The target is an anti-anti-sigma factor from Geodermatophilus, or possibly one domain of it.

Target sequence: MTRSPVPPHPPGAVWLEPGNGGVVLHLRGEVDAATVARWEQDRPSTGTDGTAQGVVVAVDASAAAFLNSTGVALLVRETDAHRRAGGRPELRNPSRAVLQVLRLTGMAGLFDVVTD

Starting nanobody binder, numbered sequentially along the chain: QVQLQESGGGLVQAGGSLRLSCTASGRTDGIRVNGWFRQAPGKEREFVATVNLVYGITDYADSVKGRFTISRDNAKNTVYLQMNSLKPEDTAVYYCAAVELGGNFNEDFPIYWGQGTQVTVSS

Predicted starting complex, target first:
């Protein structure tokens, strides 16, 4: 299906991609309440008996400039299944600003921070 | 509305130990995270350690892992930083921090800071 060209500078974004051993949550730009709401609206929903979304094993933050408390809540929520299964989700290439928000909220320890 | 008072800093030889304390007073019932940060002259303030009371987890900067331990005495509203195997690179002003986390992450989360306590590690 073809679409009109996308604006060259979209707002913040969240999406999923397959990765090694699970699913990777990708972040771009400013991940705030508006970004999270758009992502929630665009996701498929199958009710309480659940879409098999795959387990989020990592967050790729390499393109994220900013994360407010709503963005932090999204990250923690989406990685919680992996953590409950005994894993420790990776947080890949966070900016200084993103890592500082996670450290100030005390949530950075929920992740294995990986930098290249 | 929250006041933080640090103590325990001082001068110590390399390889030595210090224990910092930070006692909170005032309206502390919303405090969900305690932490320690430090700032050496000419450098930016950097993360040292946190304890998250909601998840019961701790986190440490790589430079201090295995040497520093954060802990909390809830009855005394006091957080501690046990610093072992100190190095001259640990010389800094150490600040304790306390963070309110409300039920809604859509708002700013207030951060309270202590006045700082000097730690000097001589070689």
């Amino acid at each position: 299906m073809t679409r009109s060209p996308v604006p060259p500078h979209p707002p913040g974004a969240v999406w999923l991609e397959p990765g090694n051993g699970g699913v990777v949550l990708h972040l771009r730009g400013e991940v705030d309440a508006a970004t999270v709401a758009r992502w929630e609206q665009d996701r498929p929903s199958t009710g309480t008996d659940g879409t098999a979304q795959g387990v989020v094993v990592a967050v790729d933050a390499s393109a994220a400039a900013f994360l407010n408390s709503t963005g932090v809540a999204l990250l923690v929520r989406e990685t919680d299944a992996h953590r409950r299964a005994g894993g420790r989700p990776e947080l890949r290439n966070p900016s200084r600003a993103v890592l500082q928000v996670l450290r100030l909220t005390g949530m950075a320890g929920l992740f294995d921070v990986v930098t290249d | 509305q929250v006041q933080l008072q640090e103590s325990g800093g001082g001068l110590v030889q390399a390889g030595g130990s210090l224990r910092l304390s930070c006692t909170a007073s005032g309206r502390t019932d919303g405090i969900r995270v305690n932490g320690w940060f430090r700032q050496a002259p000419g450098k930016e303030r950097e993360f040292v350690a946190t304890v998250n009371l909601v998840y019961g987890i701790t986190d440490y900067a790589d430079s201090v892992k295995g040497r520093f331990t954060i802990s909390r005495d809830n009855a005394k509203n006091t957080v501690y930083l046990q610093m072992n195997s100190l190095k001259p690179e640990d010389t800094a002003v150490y600040y304790c921090a306390a963070v309110e986390l409300g039920g809604n992450f859509n708002e700013d989360f207030p951060i309270y800071w202590g006045q700082g306590t000097q730690v000097t590690v001589s070689s």

All structures and binding effects here are computed rather than measured, and they may be mistaken.

The first design changes Y to K at position 55 and D to P at position 59, both in the binder's CDR2. Y55 rests against target V76, M107 and L110, and D59 against target G109. There is reason to expect that the pair makes binding much weaker, so the starting sequence remains the working design. No reliable pose emerges. Lysine may suit the hydrophobic patch poorly, and proline may strain the backbone.

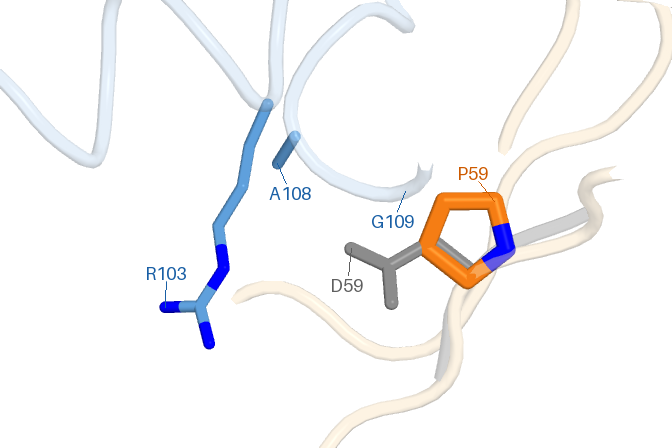
D to P at position 59, laid onto the earlier pose near target R103, A108 and G109, with the old side chain gray, the new one orange and target residues blue. These views use one predicted model apiece and draw its polar contacts as dashes; only those that persist from model to model count as bonds in the text.

Next come Y to R at position 55 and I to L at position 57. Y55 covers that same patch, and I57 touches target G109 and L110. The pair is predicted to be unfavorable for binding and is dropped. The binder again cannot be placed with confidence. Both designs put a positive charge at position 55, which suggests a mismatch with the nonpolar surface, though neither tests it alone.

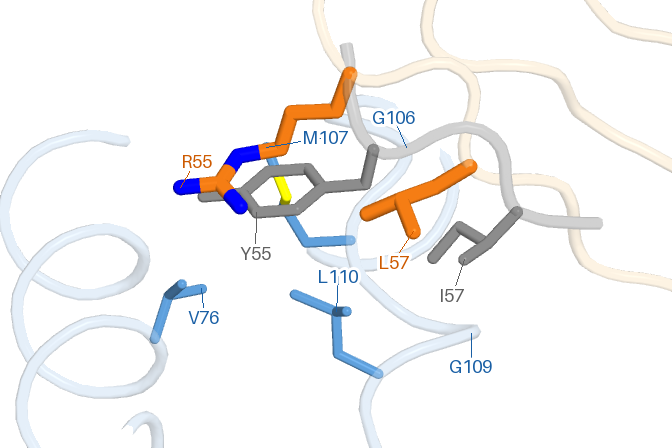
Y to R at position 55 and I to L at position 57, with target V76, G106, M107, G109 and L110.

In CDR3, the change is E to I at position 107, where the binder's backbone hydrogen-bonds to target S69. The variant shows essentially unchanged predicted binding and is not kept. I107 makes the same bond, probably because a backbone contact depends little on the side chain.

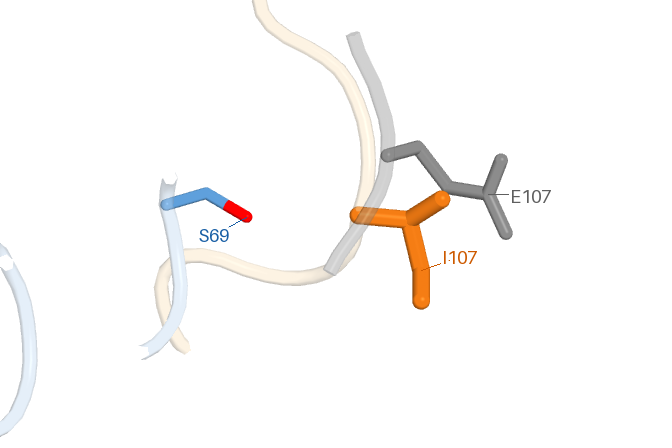
E to I at position 107, beside target S69.

This design combines N to H at position 52 in CDR2 with F to R at position 109 in CDR3. N52 hydrogen-bonds to the backbone of target T105 and G106 and sits against G106, while F109 touches target S69 and T105. Per the model, the pair probably enhances recognition of the target, and it becomes the working design.

H52 stays against target G106 without the hydrogen bonds, and R109 finds no lasting partner. Binder D59 gains a salt bridge to target R103. Meanwhile, binder Y55 leaves target L110, binder F105 leaves target A73, and binder E107 loses its bond to target S69. The salt bridge may outweigh these losses, but neither change can be credited alone.

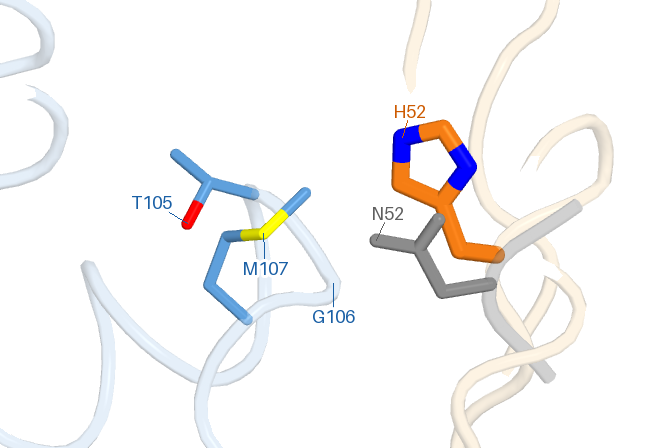
N to H at position 52, with target T105, G106 and M107.

The following changes are V to F at position 99 and L to N at position 101, in CDR3. V99 only grazes target L104, and L101 grazes target T105. Introduced into the binder, they give a predicted affinity that is compromised, and both are discarded. F99 presses against target L104, N101 holds no stable contact, and the pose shifts. Binder G103 now bonds through its backbone to target S69, and binder F105 reaches target V101 and L104. These additions apparently do not repay the rearrangement.

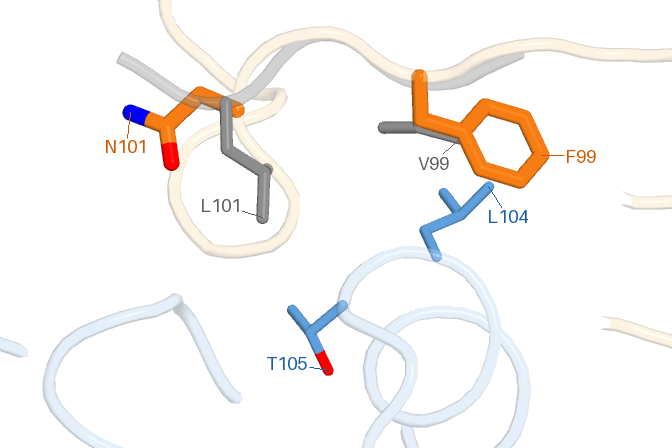
V to F at position 99 and L to N at position 101, with target L104 and T105.

A single CDR3 change follows, N to G at position 104, where the asparagine has no regular contact with the target. There is reason to expect that it makes binding much weaker, and the working design stands. No dependable pose is found. The contacts do not explain this, though glycine could loosen the loop in this sequence.

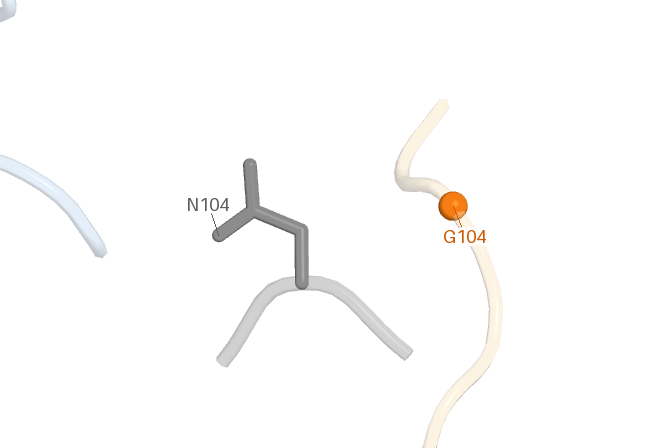
N to G at position 104, laid onto the earlier pose, with no target residue near enough to draw.

Next door, the change is F to W at position 105, where the phenylalanine now just brushes target S69. It is computed to be about neutral for binding and is left out. W105 lies more fully against target S69, but a larger ring on this small polar residue seems to add little.

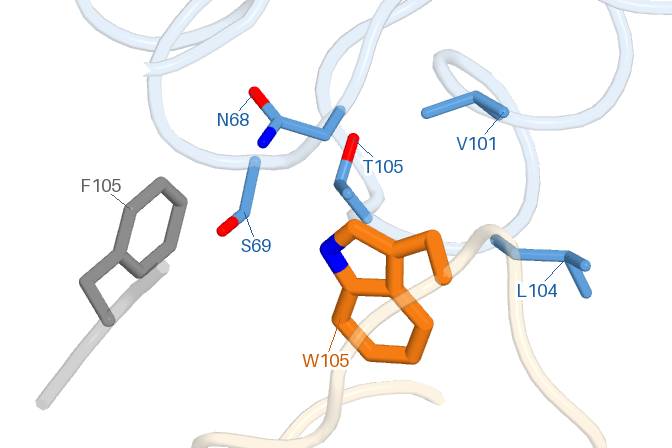
F to W at position 105, with the old binder laid onto the new pose near target N68, S69, V101, L104 and T105.

Now N to G at position 104 is paired with N to F at position 106 in CDR3. N104 has no persistent partner, and N106 lightly touches target S69 and T70. The variant shows better predicted binding and becomes the working design.

G104 skims target S69, and F106 settles against target L104. Since the glycine alone did badly on the same background, the phenylalanine accounts for the turnaround, plausibly by burying a hydrophobic ring against the target helix. Whether the glycine helps it get there is untested.

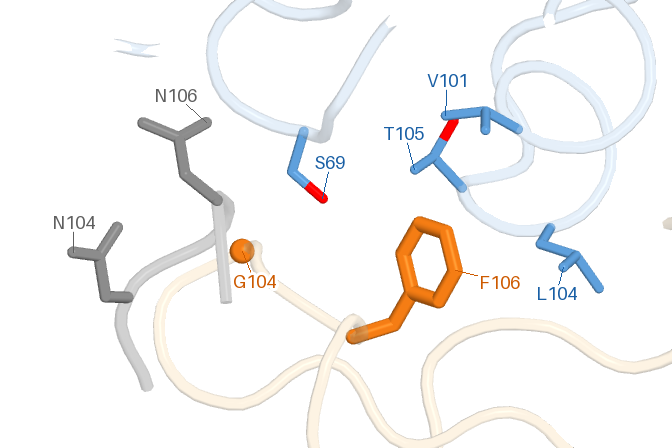
N to F at position 106 and N to G at position 104, with the old binder laid onto the new pose near target S69, V101, L104 and T105.

Back in CDR2, the changes are H to L at position 52 and D to S at position 59. H52 sits on target G106, while D59 forms the salt bridge to target R103 and touches A108 and G109. Per the model, the pair probably impairs recognition severely, and it is set aside. The pose is uncertain. Serine cannot supply the negative charge, and leucine may fit less well than a flat ring, so either could contribute.

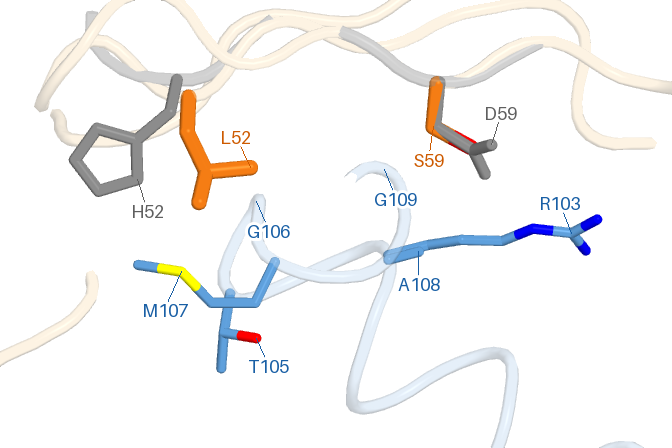
H to L at position 52 and D to S at position 59, laid onto the earlier pose near target R103 and T105 through G109.

Another design changes P to K at position 110, a CDR3 site with no sustained target contact. Introduced into the binder, it gives a predicted affinity that is improved, and it joins the working design. K110 also stays off the target. Binder E107, however, gains a hydrogen bond to target N68, while binder L101 and I111 stop packing against target T105 and L104, respectively. The effect looks indirect: removing proline's constraint may let the loop settle differently.

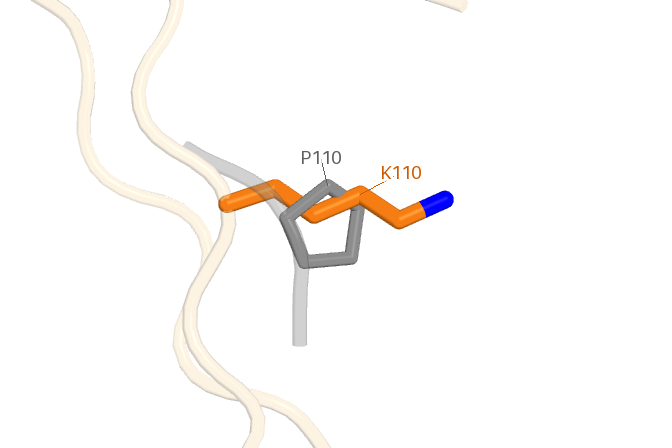
P to K at position 110, with no target residue near enough to draw.

Then come I to F at position 57 and D to P at position 59. I57 lies against target M107, G109 and L110, and D59 against target A108 and G109. There is reason to expect that these changes make binding much weaker, so neither is retained. No convincing pose results. The ring may crowd the site, and proline at position 59 is again a suspect, though it is never tried alone.

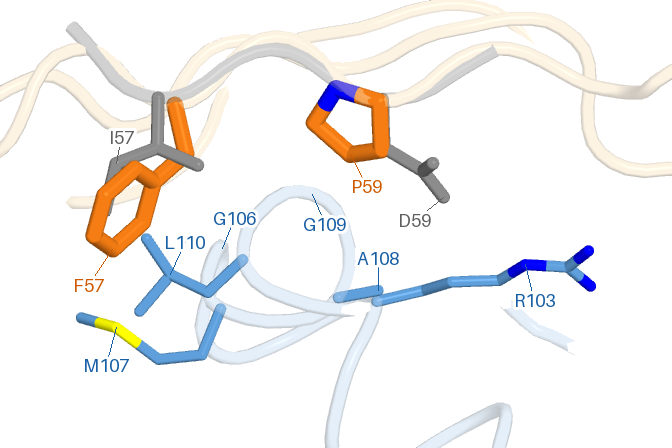
I to F at position 57 and D to P at position 59, laid onto the earlier pose near target R103 and G106 through L110.

In CDR3, the next pair is L to I at position 101 and F to Q at position 106. L101 grazes target L104 and T105. F106 now nestles against target V101, L104 and T105, and its backbone bonds to target S69. The pair is predicted to be unfavorable for binding and is not adopted. I101 packs against target T105 and binder I111 returns to target L104, but Q106 keeps no stable contact. Losing the ring's hydrophobic burial is the likely cost.

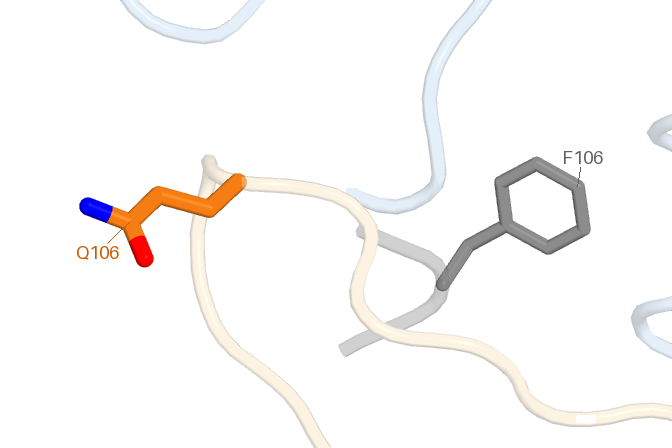
F to Q at position 106, with the old binder laid onto the new pose and no target residue near enough to draw.

This design restores two starting residues, through H to N at position 52 and F to N at position 106. H52 touches target G106, and F106 covers target V101, L104 and T105. The variant shows far poorer predicted binding and is dropped. It has no trustworthy pose. Both asparagines were compatible with the starting complex, so the reshaped interface may have come to depend on their replacements.

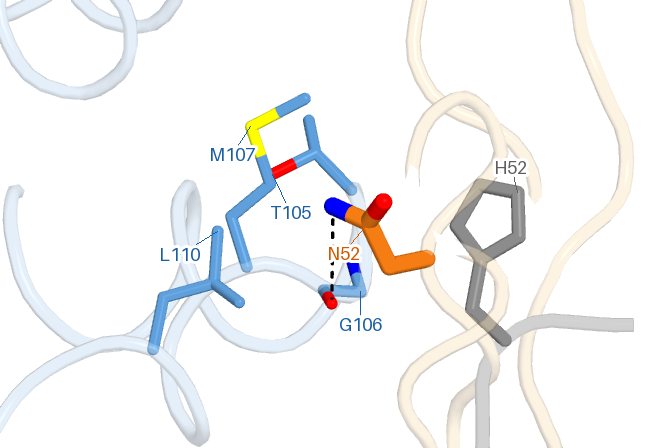
H to N at position 52, with target T105, G106, M107 and L110.

The next changes are H to T at position 52 and I to Y at position 57. H52 rests on target G106, and I57 on target M107, G109 and L110. Per the model, they probably impair recognition greatly, and the working design stays as it is. The binder's placement is unresolved. Threonine may cover too little surface, while tyrosine, like phenylalanine before it, may be too bulky at position 57.

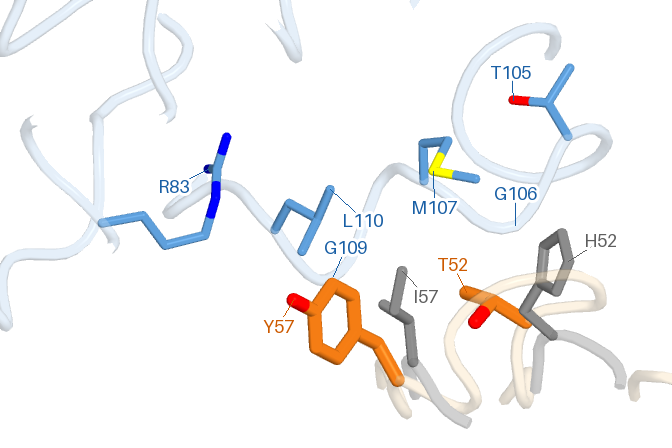
I to Y at position 57 and H to T at position 52, laid onto the earlier pose near target R83, T105, G106, M107, G109 and L110.

Here H to R at position 52 accompanies F to L at position 106, replacing the rings that meet target G106 and the target's V101, L104 and T105 patch. Introduced into the binder, the pair gives a predicted affinity that is badly compromised, and it is discarded. No reliable pose appears. Leucine remains hydrophobic but may fill the patch less well, or the long, charged arginine may be responsible.

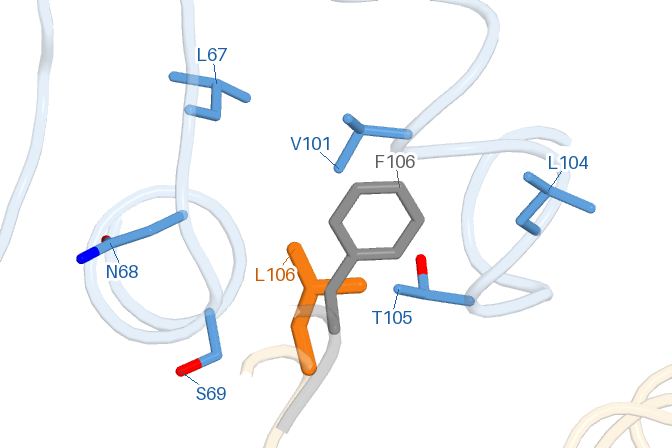
F to L at position 106, with target L67, N68, S69, V101, L104 and T105.

A lone CDR2 change follows, T to R at position 50, where the threonine just reaches target R103. There is reason to expect that it makes binding much weaker, and it is not kept. The complex cannot be modelled confidently. A large positive side chain beside the target's arginine could cause both crowding and repulsion.

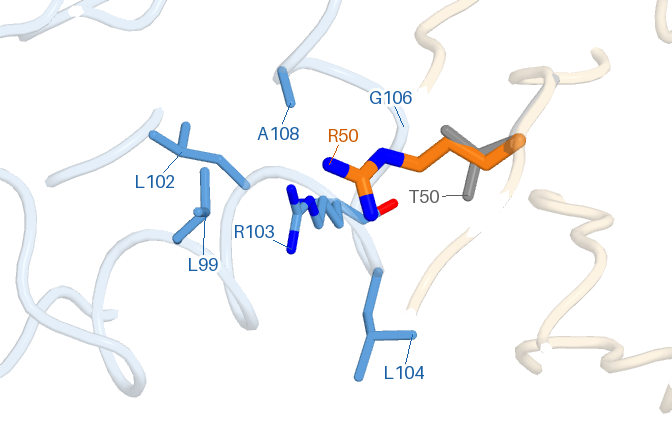
T to R at position 50, laid onto the earlier pose near target L99, L102, R103, L104, G106 and A108.

Now H to N at position 52 is combined with F to G at position 106. H52 contacts target G106, and F106 contacts target S69, V101, L104 and T105. The pair is computed to be strongly unfavorable for binding and is left behind. The pose is again uncertain. Glycine offers no side chain for the hydrophobic patch, though its effect cannot be separated from the loss of histidine.

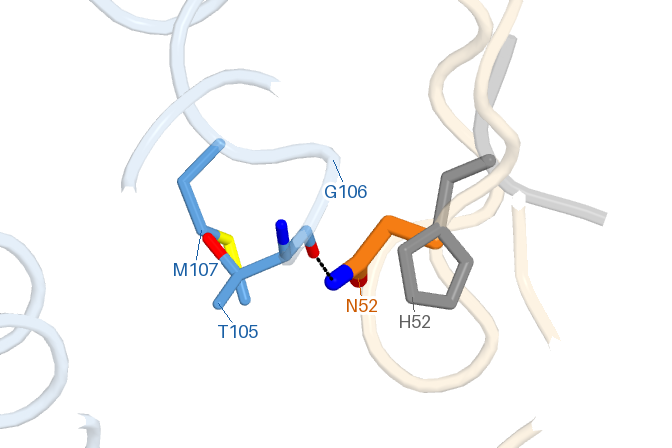
H to N at position 52, with target T105, G106 and M107.

In CDR2, T to S at position 58 comes with D to E at position 59. T58 brushes target G109, and D59 lies against target A108 and G109. The variant shows far poorer predicted binding and is not carried forward. No dependable pose is obtained. Glutamate preserves the charge, so its extra length may matter, or the loss of threonine's branching may unsettle the strand.

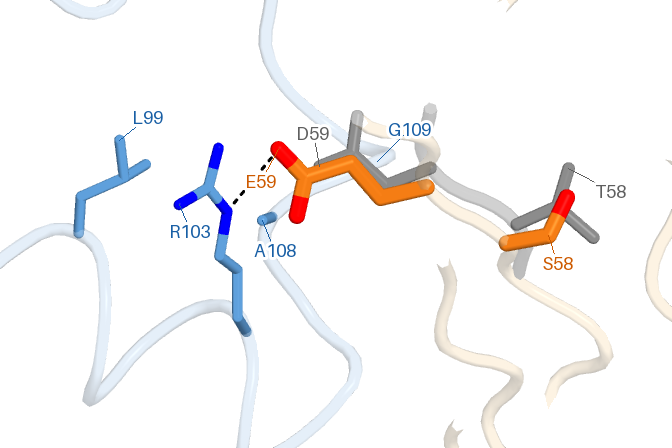
D to E at position 59 and T to S at position 58, with target L99, R103, A108 and G109.

The best design overall carries N to H at position 52, N to G at position 104, N to F at position 106, F to R at position 109 and P to K at position 110. It is predicted to bind far better than the start, with a confidently modelled interface.

Its sequence: QVQLQESGGGLVQAGGSLRLSCTASGRTDGIRVNGWFRQAPGKEREFVATVHLVYGITDYADSVKGRFTISRDNAKNTVYLQMNSLKPEDTAVYYCAAVELGGGFFEDRKIYWGQGTQVTVSS

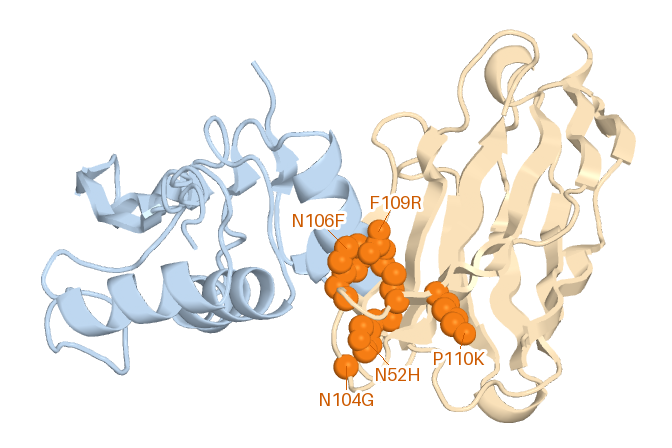
The whole final complex, with the target pale blue, the binder pale orange and side chains that differ from the start as orange spheres.

The predictions favor a binder that covers the target's mostly helical stretch from V101 to L110. In CDR3, they favor an aromatic ring at position 106, with F106 against target V101, L104 and T105 and its backbone bonded to target S69. Beside it, binder E107 hydrogen-bonds to target N68 and S69, although isoleucine was tolerated there earlier. Lysine is preferred to proline at binder position 110, apparently for its effect on the loop.

In CDR2, the favored set is the flat H52 on target G106, the aromatic Y55 on target M107, the compact hydrophobic I57 on target M107, G109 and L110, and the short D59 on target A108 and G109. Binder V33 on target T105 and G106, framework F47 on target R103, and the salt bridge from framework E44 to target R96 complete the interface, though none is varied.

The predictions argue against arginine at binder position 50, and against glycine at 104 without F106. More tentatively, since these changes come in pairs, they disfavor positive charge at 55, large rings at 57, smaller or polar residues at 106, and replacing H52 or D59.